The surface we are looking at belongs to a dynein light chain from an unclassified Amoebophrya. It offers a strand with backbone free for hydrogen bonding, a lysine-rich stretch leading into that strand, and a neighbouring helix that mixes hydrophobic and acidic side chains. Our binder, a nanobody, reaches across all three.

Here is the target: MTDPEKKYLKAVIKNQEMPVNMIEDILDTSVKIMQECRTERDIADRLKKHVDAAYTPSWNVIVGKTFGSYITHETKRYVQFNIAHMSFLVWKCG

And here is the starting nanobody: QVQLQESGGGLVQAGDSLRLSCAASGRTSDLRLVGWFRQAPGKEREFVAGIILNTGLTHYADFVKGRFTISRDNVKNTVYLQMNSLKPEDTAVYYCAANESVLRFSDRNYYDYWGQGTQVTVSS

A model of the two together, with the target as the first chain:
Amino acid sequence: MTDPEKKYLKAVIKNQEMPVNMIEDILDTSVKIMQECRTERDIADRLKKHVDAAYTPSWNVIVGKTFGSYITHETKRYVQFNIAHMSFLVWKCG
Amino acid sequence: QVQLQESGGGLVQAGDSLRLSCAASGRTSDLRLVGWFRQAPGKEREFVAGIILNTGLTHYADFVKGRFTISRDNVKNTVYLQMNSLKPEDTAVYYCAANESVLRFSDRNYYDYWGQGTQVTVSS
């Protein structure tokens, strides 16, 4: 992934308990999805499908500009991050 | 802009340790990511280690496992690379690099700011 336009998106991790390679995959995938989808719901749907397939179900995804959350997650299966003005919360609990 | 200044390089024997420092100055409040890269003669610049400044999350190239440790001092705007059990193969110019995004943190093309490099030479 070397698209110059993706280089300038500001990605910031807010909080996490997750292996670093998994975080990198989730960030890269989220950027790709944001380029193809227009609504927060469609972004969340596509990202959930990705992590369910790549890391076994069942994952949960929230995408929005502003939200509060208080959740329980499996060990090493939680990340909160922003890409540009969009906030993401991704976790596994089951 | 951001300026990065490496220090701590030098000539050591195999098995020795060195600590490299990377001091950041200028508009540092937007920095999110600092990485160390190295370049041996005739080779491309390769990722060594990275740290996400606000979380402390670290990542290492496979060749580093167990020998190098990256750390930060956010008060001093300084990042360190502690290099232990040095081998002749570690001989290279070591570069500090930084970026305002954590996207692709092992990819040298995603770092906008670079230091001038510091030479590390490990003799057998």

Every structure and binding outcome you will meet is a computed prediction, with no experiment behind it. Residues are numbered sequentially along each chain, without an antibody scheme.

At the start, the binder's CDR3 loop pairs with the target's backbone at A11, rests against the helix, and forms salt bridges to target K7, K10 and D28. CDR2 covers target I13, Q16 and V20, while CDR1 touches V12. Each mutant is made from the best design so far, which we'll call the template.

## Mutant 1: L57F

We begin with L57F in CDR2, and it is expected to be a far weaker binder. The leucine rests against target Q16 and V20, whereas the phenylalanine mutant cannot be placed reliably on the target. Both side chains are hydrophobic, so the ring may simply be the wrong shape.

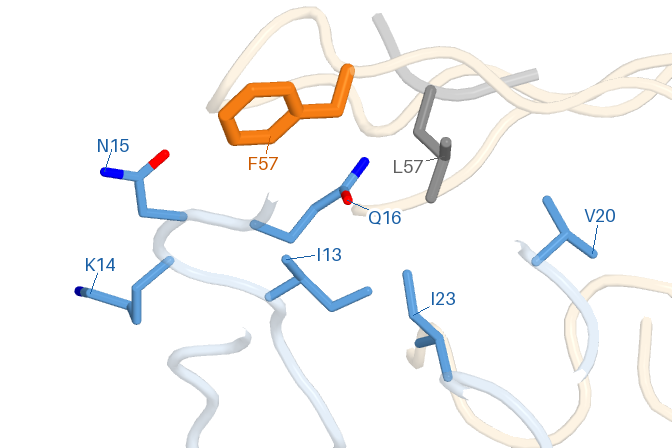
L57F near target Q16 and V20, with the old side chain gray, the new one orange and target residues blue. In every panel, a dashed line is a polar contact in that particular model; the text goes by what most predictions agree on, which may be fewer bonds.

## Mutant 2: L57M, T58G, S101T

Together, L57M, T58G and S101T bring a large predicted loss. In the template, CDR3's S101 hydrogen-bonds to the backbone of target L9 and A11, while binder T58 only grazes target V20. The mutant has no dependable bound structure. Threonine's extra methyl could crowd that backbone, but either CDR2 swap could also be responsible.

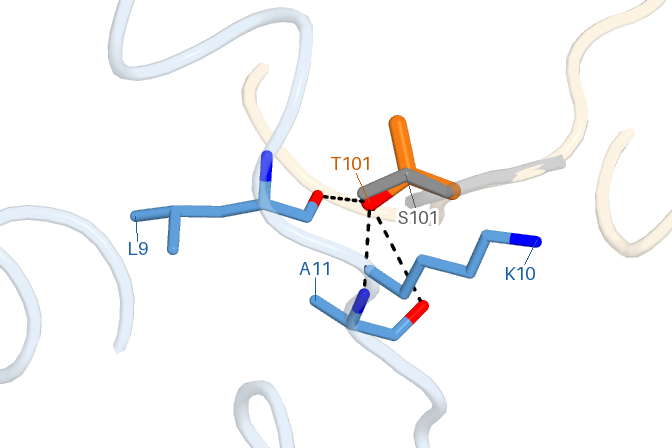
S101T beside target L9, K10 and A11.

## Mutant 3: T58I, E100H, Y110A

With T58I, E100H and Y110A, the mutant underperforms badly in silico. Position 58 remains peripheral. In CDR3, histidine gives up E100's salt bridge to target K10, and alanine loses Y110's packing against target K7. Binder N109 and D112 let go of that lysine too, which suggests that holding the lysine-rich stretch matters.

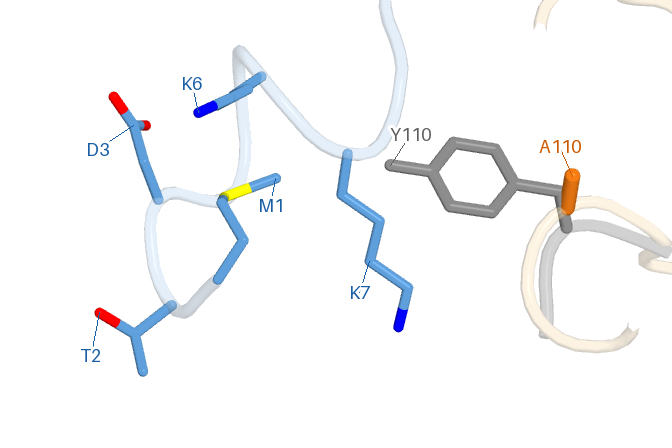
Y110A with target K6, K7 and nearby N-terminal residues.

## Mutant 4: N54Q, L57Q, R104V

Next come N54Q, L57Q and R104V, and the predicted loss is severe. Binder N54 had hydrogen-bonded to the backbone of target I13, and R104 had formed a salt bridge with target D28. The swaps lengthen the first, strip the charge from the second and make position 57 polar. Without a credible pose, we cannot apportion blame.

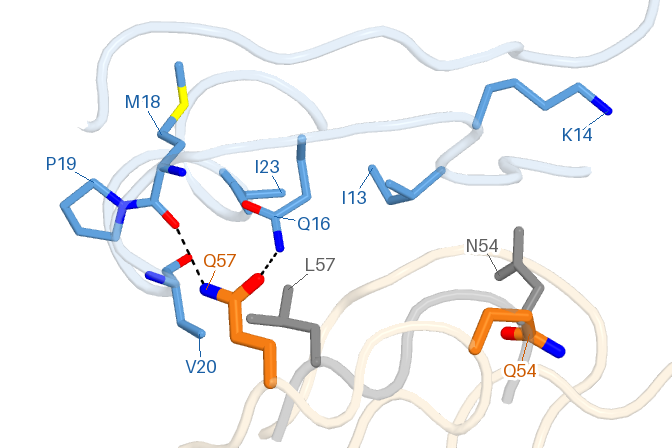
L57Q and N54Q near target I13, Q16 and V20.

## Mutant 5: R32E, L57P, Y110T

Combining R32E, L57P and Y110T is expected to give a much weaker binder. The glutamate in CDR1 still meets target V12, and the proline still meets Q16 and V20, but the threonine leaves target K7 and just brushes K6. Binder N54's hydrogen bond and D112's salt bridge both disappear. New CDR2 contacts with target Q16 and N21 apparently fail to compensate.

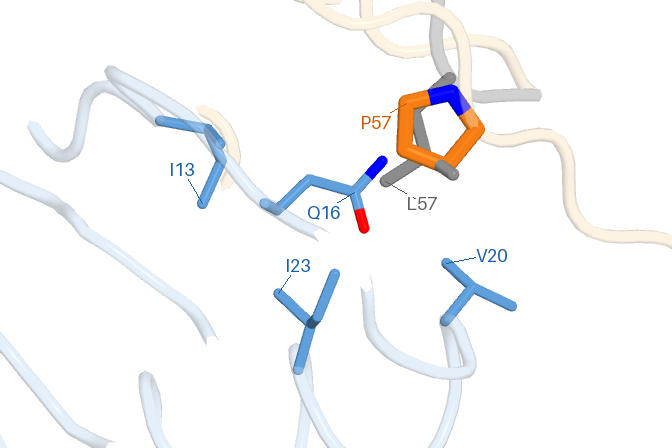
L57P among target I13, Q16, V20 and I23.

## Mutant 6: R104Y, F105R, D107E

The CDR3 swaps R104Y, F105R and D107E produce a steep predicted loss. Binder D107 had no lasting contact, but R104 paired with target D28, and F105 lay against target V20 and E24. The mutant's placement is uncertain. Plausibly, the helix needs the charge and the ring in their original order.

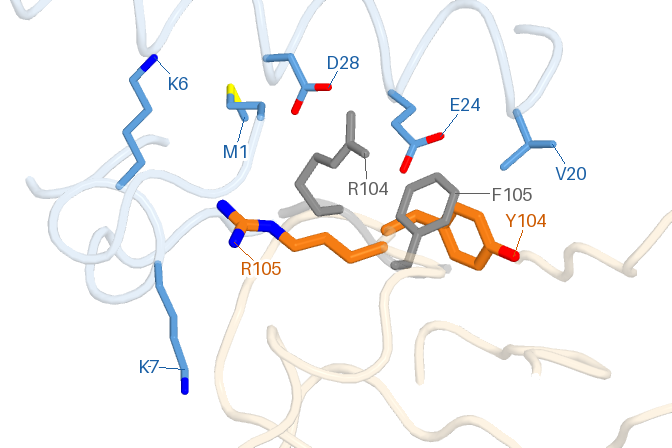
R104Y and F105R, overlaid on the template's pose, near target V20, E24 and D28.

## Mutant 7: L57M, S101F, L103R

Now take L57M, S101F and L103R, which underperform heavily in silico. Binder L103 had occupied a hydrophobic patch formed by target A11, L27 and V31. No trustworthy pose emerges, so we can only infer that a charge suits that patch poorly, or that a ring is too bulky where serine approached the target's backbone.

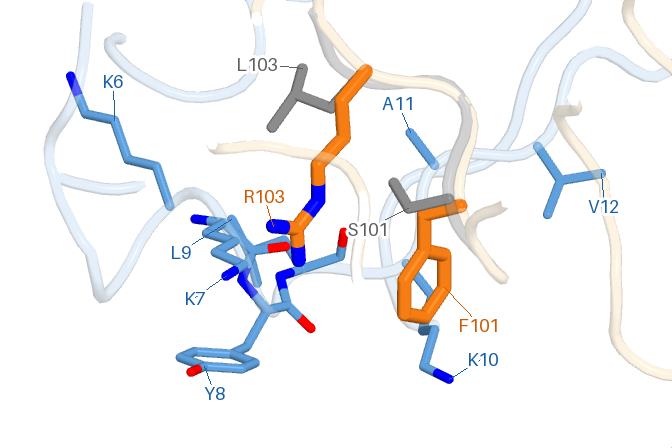
L103R and S101F, overlaid on the template's pose, along target K6 through V12.

## Mutant 8: L57V

L57V alone is a large predicted loss. The shorter valine may fall short of target Q16 and V20, though there is no reliable structure to check. Since phenylalanine fared badly too, this site seems to need leucine's particular shape as well as its hydrophobicity.

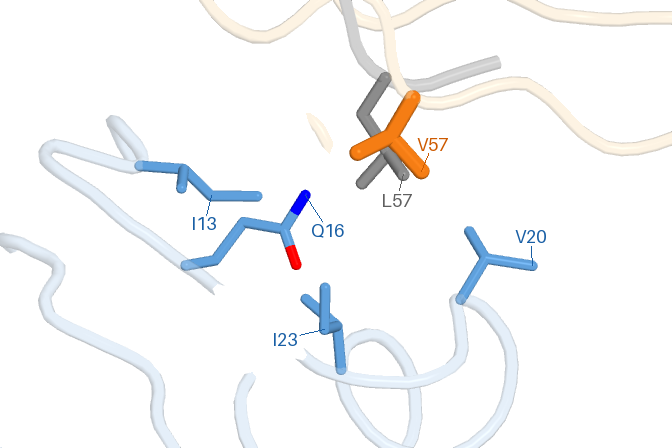
L57V with target I13, Q16, V20 and I23.

## Mutant 9: R32N, L103F

R32N and L103F leave predicted binding essentially unchanged, so the template stays. The phenylalanine keeps the hydrophobic patch and adds target K6, while the asparagine only skims target K10 and V12. Binder R104 gains a salt bridge to target E24, but binder E100 loses its own to K10, and some CDR3 packing goes. The changes may cancel out.

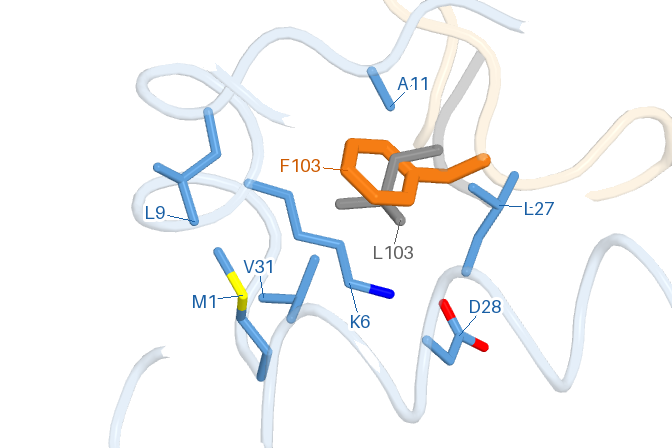
L103F near target K6, A11, L27 and V31.

## Mutant 10: I52R, S101D

The mutant carrying I52R and S101D is expected to bind far more weakly. CDR2's I52 had lightly touched target I13, and binder S101 had bonded to the target's backbone. Both swaps put charge where it may be costly to bury, but the complex is too uncertain to confirm that.

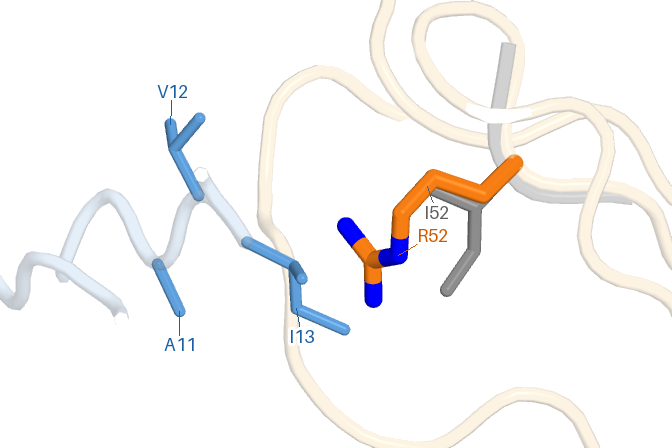
I52R, overlaid on the template's pose, beside target A11, V12 and I13.

## Mutant 11: R104A

On its own, R104A underperforms by a wide margin in silico. The arginine lay against target D28 and paired with its charge. Alanine has neither the reach nor the charge, and the nanobody finds no convincing position. This single swap points to R104 as an anchor on the acidic helix.

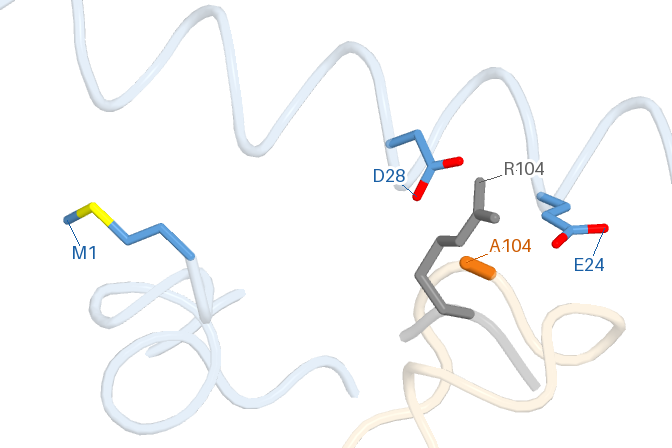
R104A with target M1, E24 and D28.

## Mutant 12: V102Y

V102Y, in CDR3, outperforms in silico and becomes the template. Like valine, tyrosine pairs backbone to backbone with target A11 and touches I13. It gives up packing on A11 but reaches the target's helix, contacting L27 and E24 and hydrogen-bonding to the latter. Spanning strand and helix seems to outweigh the helix packing lost by binder L103 and F105.

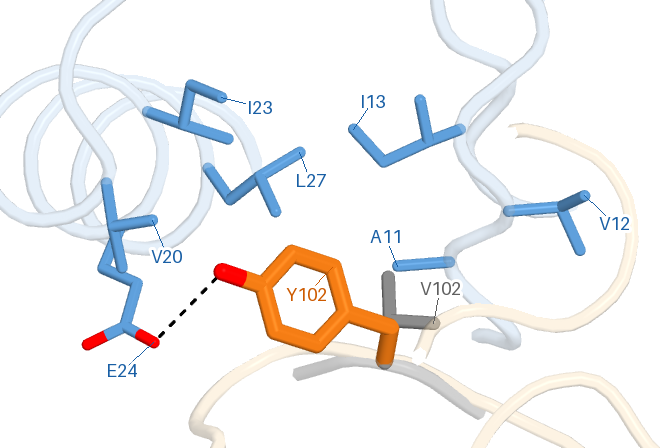
V102Y among target A11, I13, E24 and L27.

## Mutant 13: N54S, T55V, L103F

Adding N54S, T55V and L103F yields a predicted gain, and all three carry forward. Serine preserves the hydrogen bond to target I13's backbone, and valine preserves the packing on that residue. Binder L103 had been left with only target A11, whereas phenylalanine also reaches K6 and V31. That wider coverage may help, although no swap is isolated here.

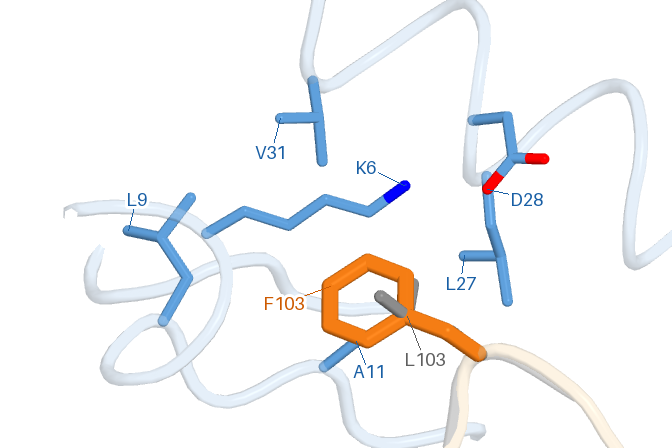
L103F with target K6, L9, A11 and V31.

## Mutant 14: R104H

R104H is expected to be a weaker binder and is set aside. In this template, the arginine forms salt bridges with target E24 and D28. Histidine still touches and hydrogen-bonds to both, but it is shorter and mostly neutral. Hydrogen bonds appear to be an incomplete substitute for positive charge here.

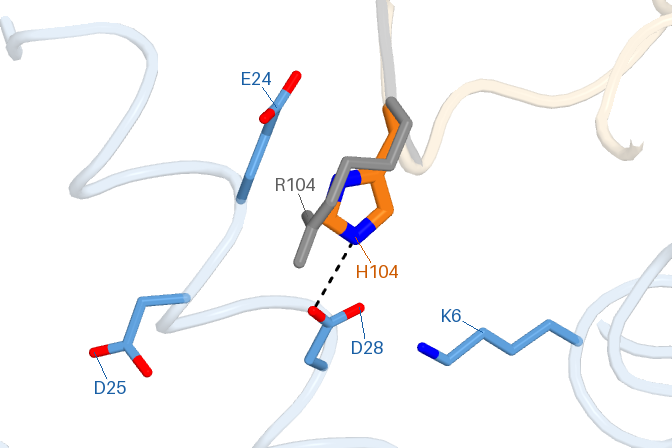
R104H near target E24, D25 and D28.

## Mutant 15: I52R, F103H, Y110L

For I52R, F103H and Y110L, the prediction is a major loss. In the template, I52 sits against target I13, F103 covers A11 and V31, and both binder rings touch target K6. The mutant's binding mode is unresolved. Added polarity at hydrophobic contacts is one possible cause, and removing the tyrosine is another.

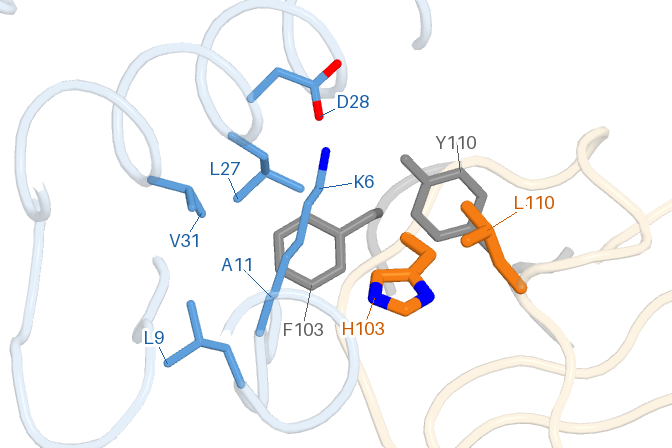
F103H and Y110L, overlaid on the template's pose, near target K6, A11 and V31.

## Mutant 16: I52L, N99Y

With I52L and N99Y, we expect a stronger binder, and both swaps are kept. Leucine meets target I13 as isoleucine did. CDR3's N99 had no stable contact, but tyrosine lies against target K7 and hydrogen-bonds to its backbone. Binder N109 and Y110 also engage that lysine again, and V55 reaches target K14, while S101 stops packing against target K10. The hold around K7 is a plausible explanation, but the swaps were only tested together.

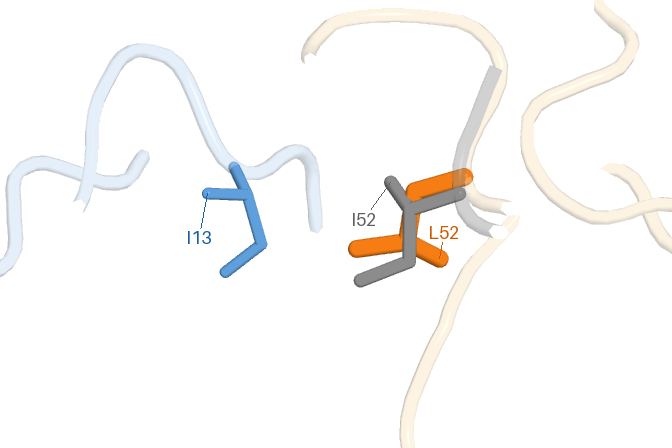
I52L beside target I13.

## What this target wants

Mutant 16 is our best design overall, and it is expected to be a far stronger binder than the starting nanobody. It carries I52L, N54S, T55V, N99Y, V102Y and L103F.

Here is its sequence: QVQLQESGGGLVQAGDSLRLSCAASGRTSDLRLVGWFRQAPGKEREFVAGILLSVGLTHYADFVKGRFTISRDNVKNTVYLQMNSLKPEDTAVYYCAAYESYFRFSDRNYYDYWGQGTQVTVSS

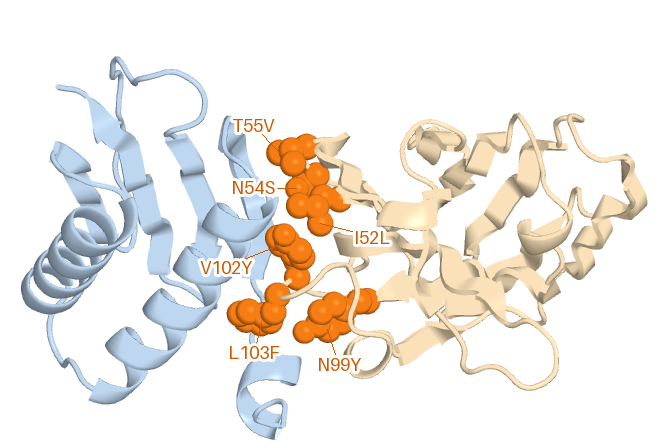
The final complex, with the target pale blue, the binder pale orange and side chains that differ from the start as orange spheres.

So what do the predictions favor? At the centre, they favor a CDR3 that hydrogen-bonds to the target's backbone while reaching across to its helix. That means a small serine at binder position 101, a tyrosine at 102, and a large hydrophobic residue at 103. Arginine at 104 matches the target's acidic E24 and D28, with binder F105 alongside on target V20. Binder Y99, Y110 and D112 supply rings and a negative charge around target K7.

In CDR2, they favor aliphatic side chains at 52 and 55 against target I13, a small hydrogen-bonding residue at 54, and leucine at 57.

The clearest things to avoid, because single swaps show them, are resizing binder L57 and taking the charge from R104. The combined swaps add more tentative warnings against putting charge at 52, 101 or 103, enlarging 101, or removing the rings at 105 and 110.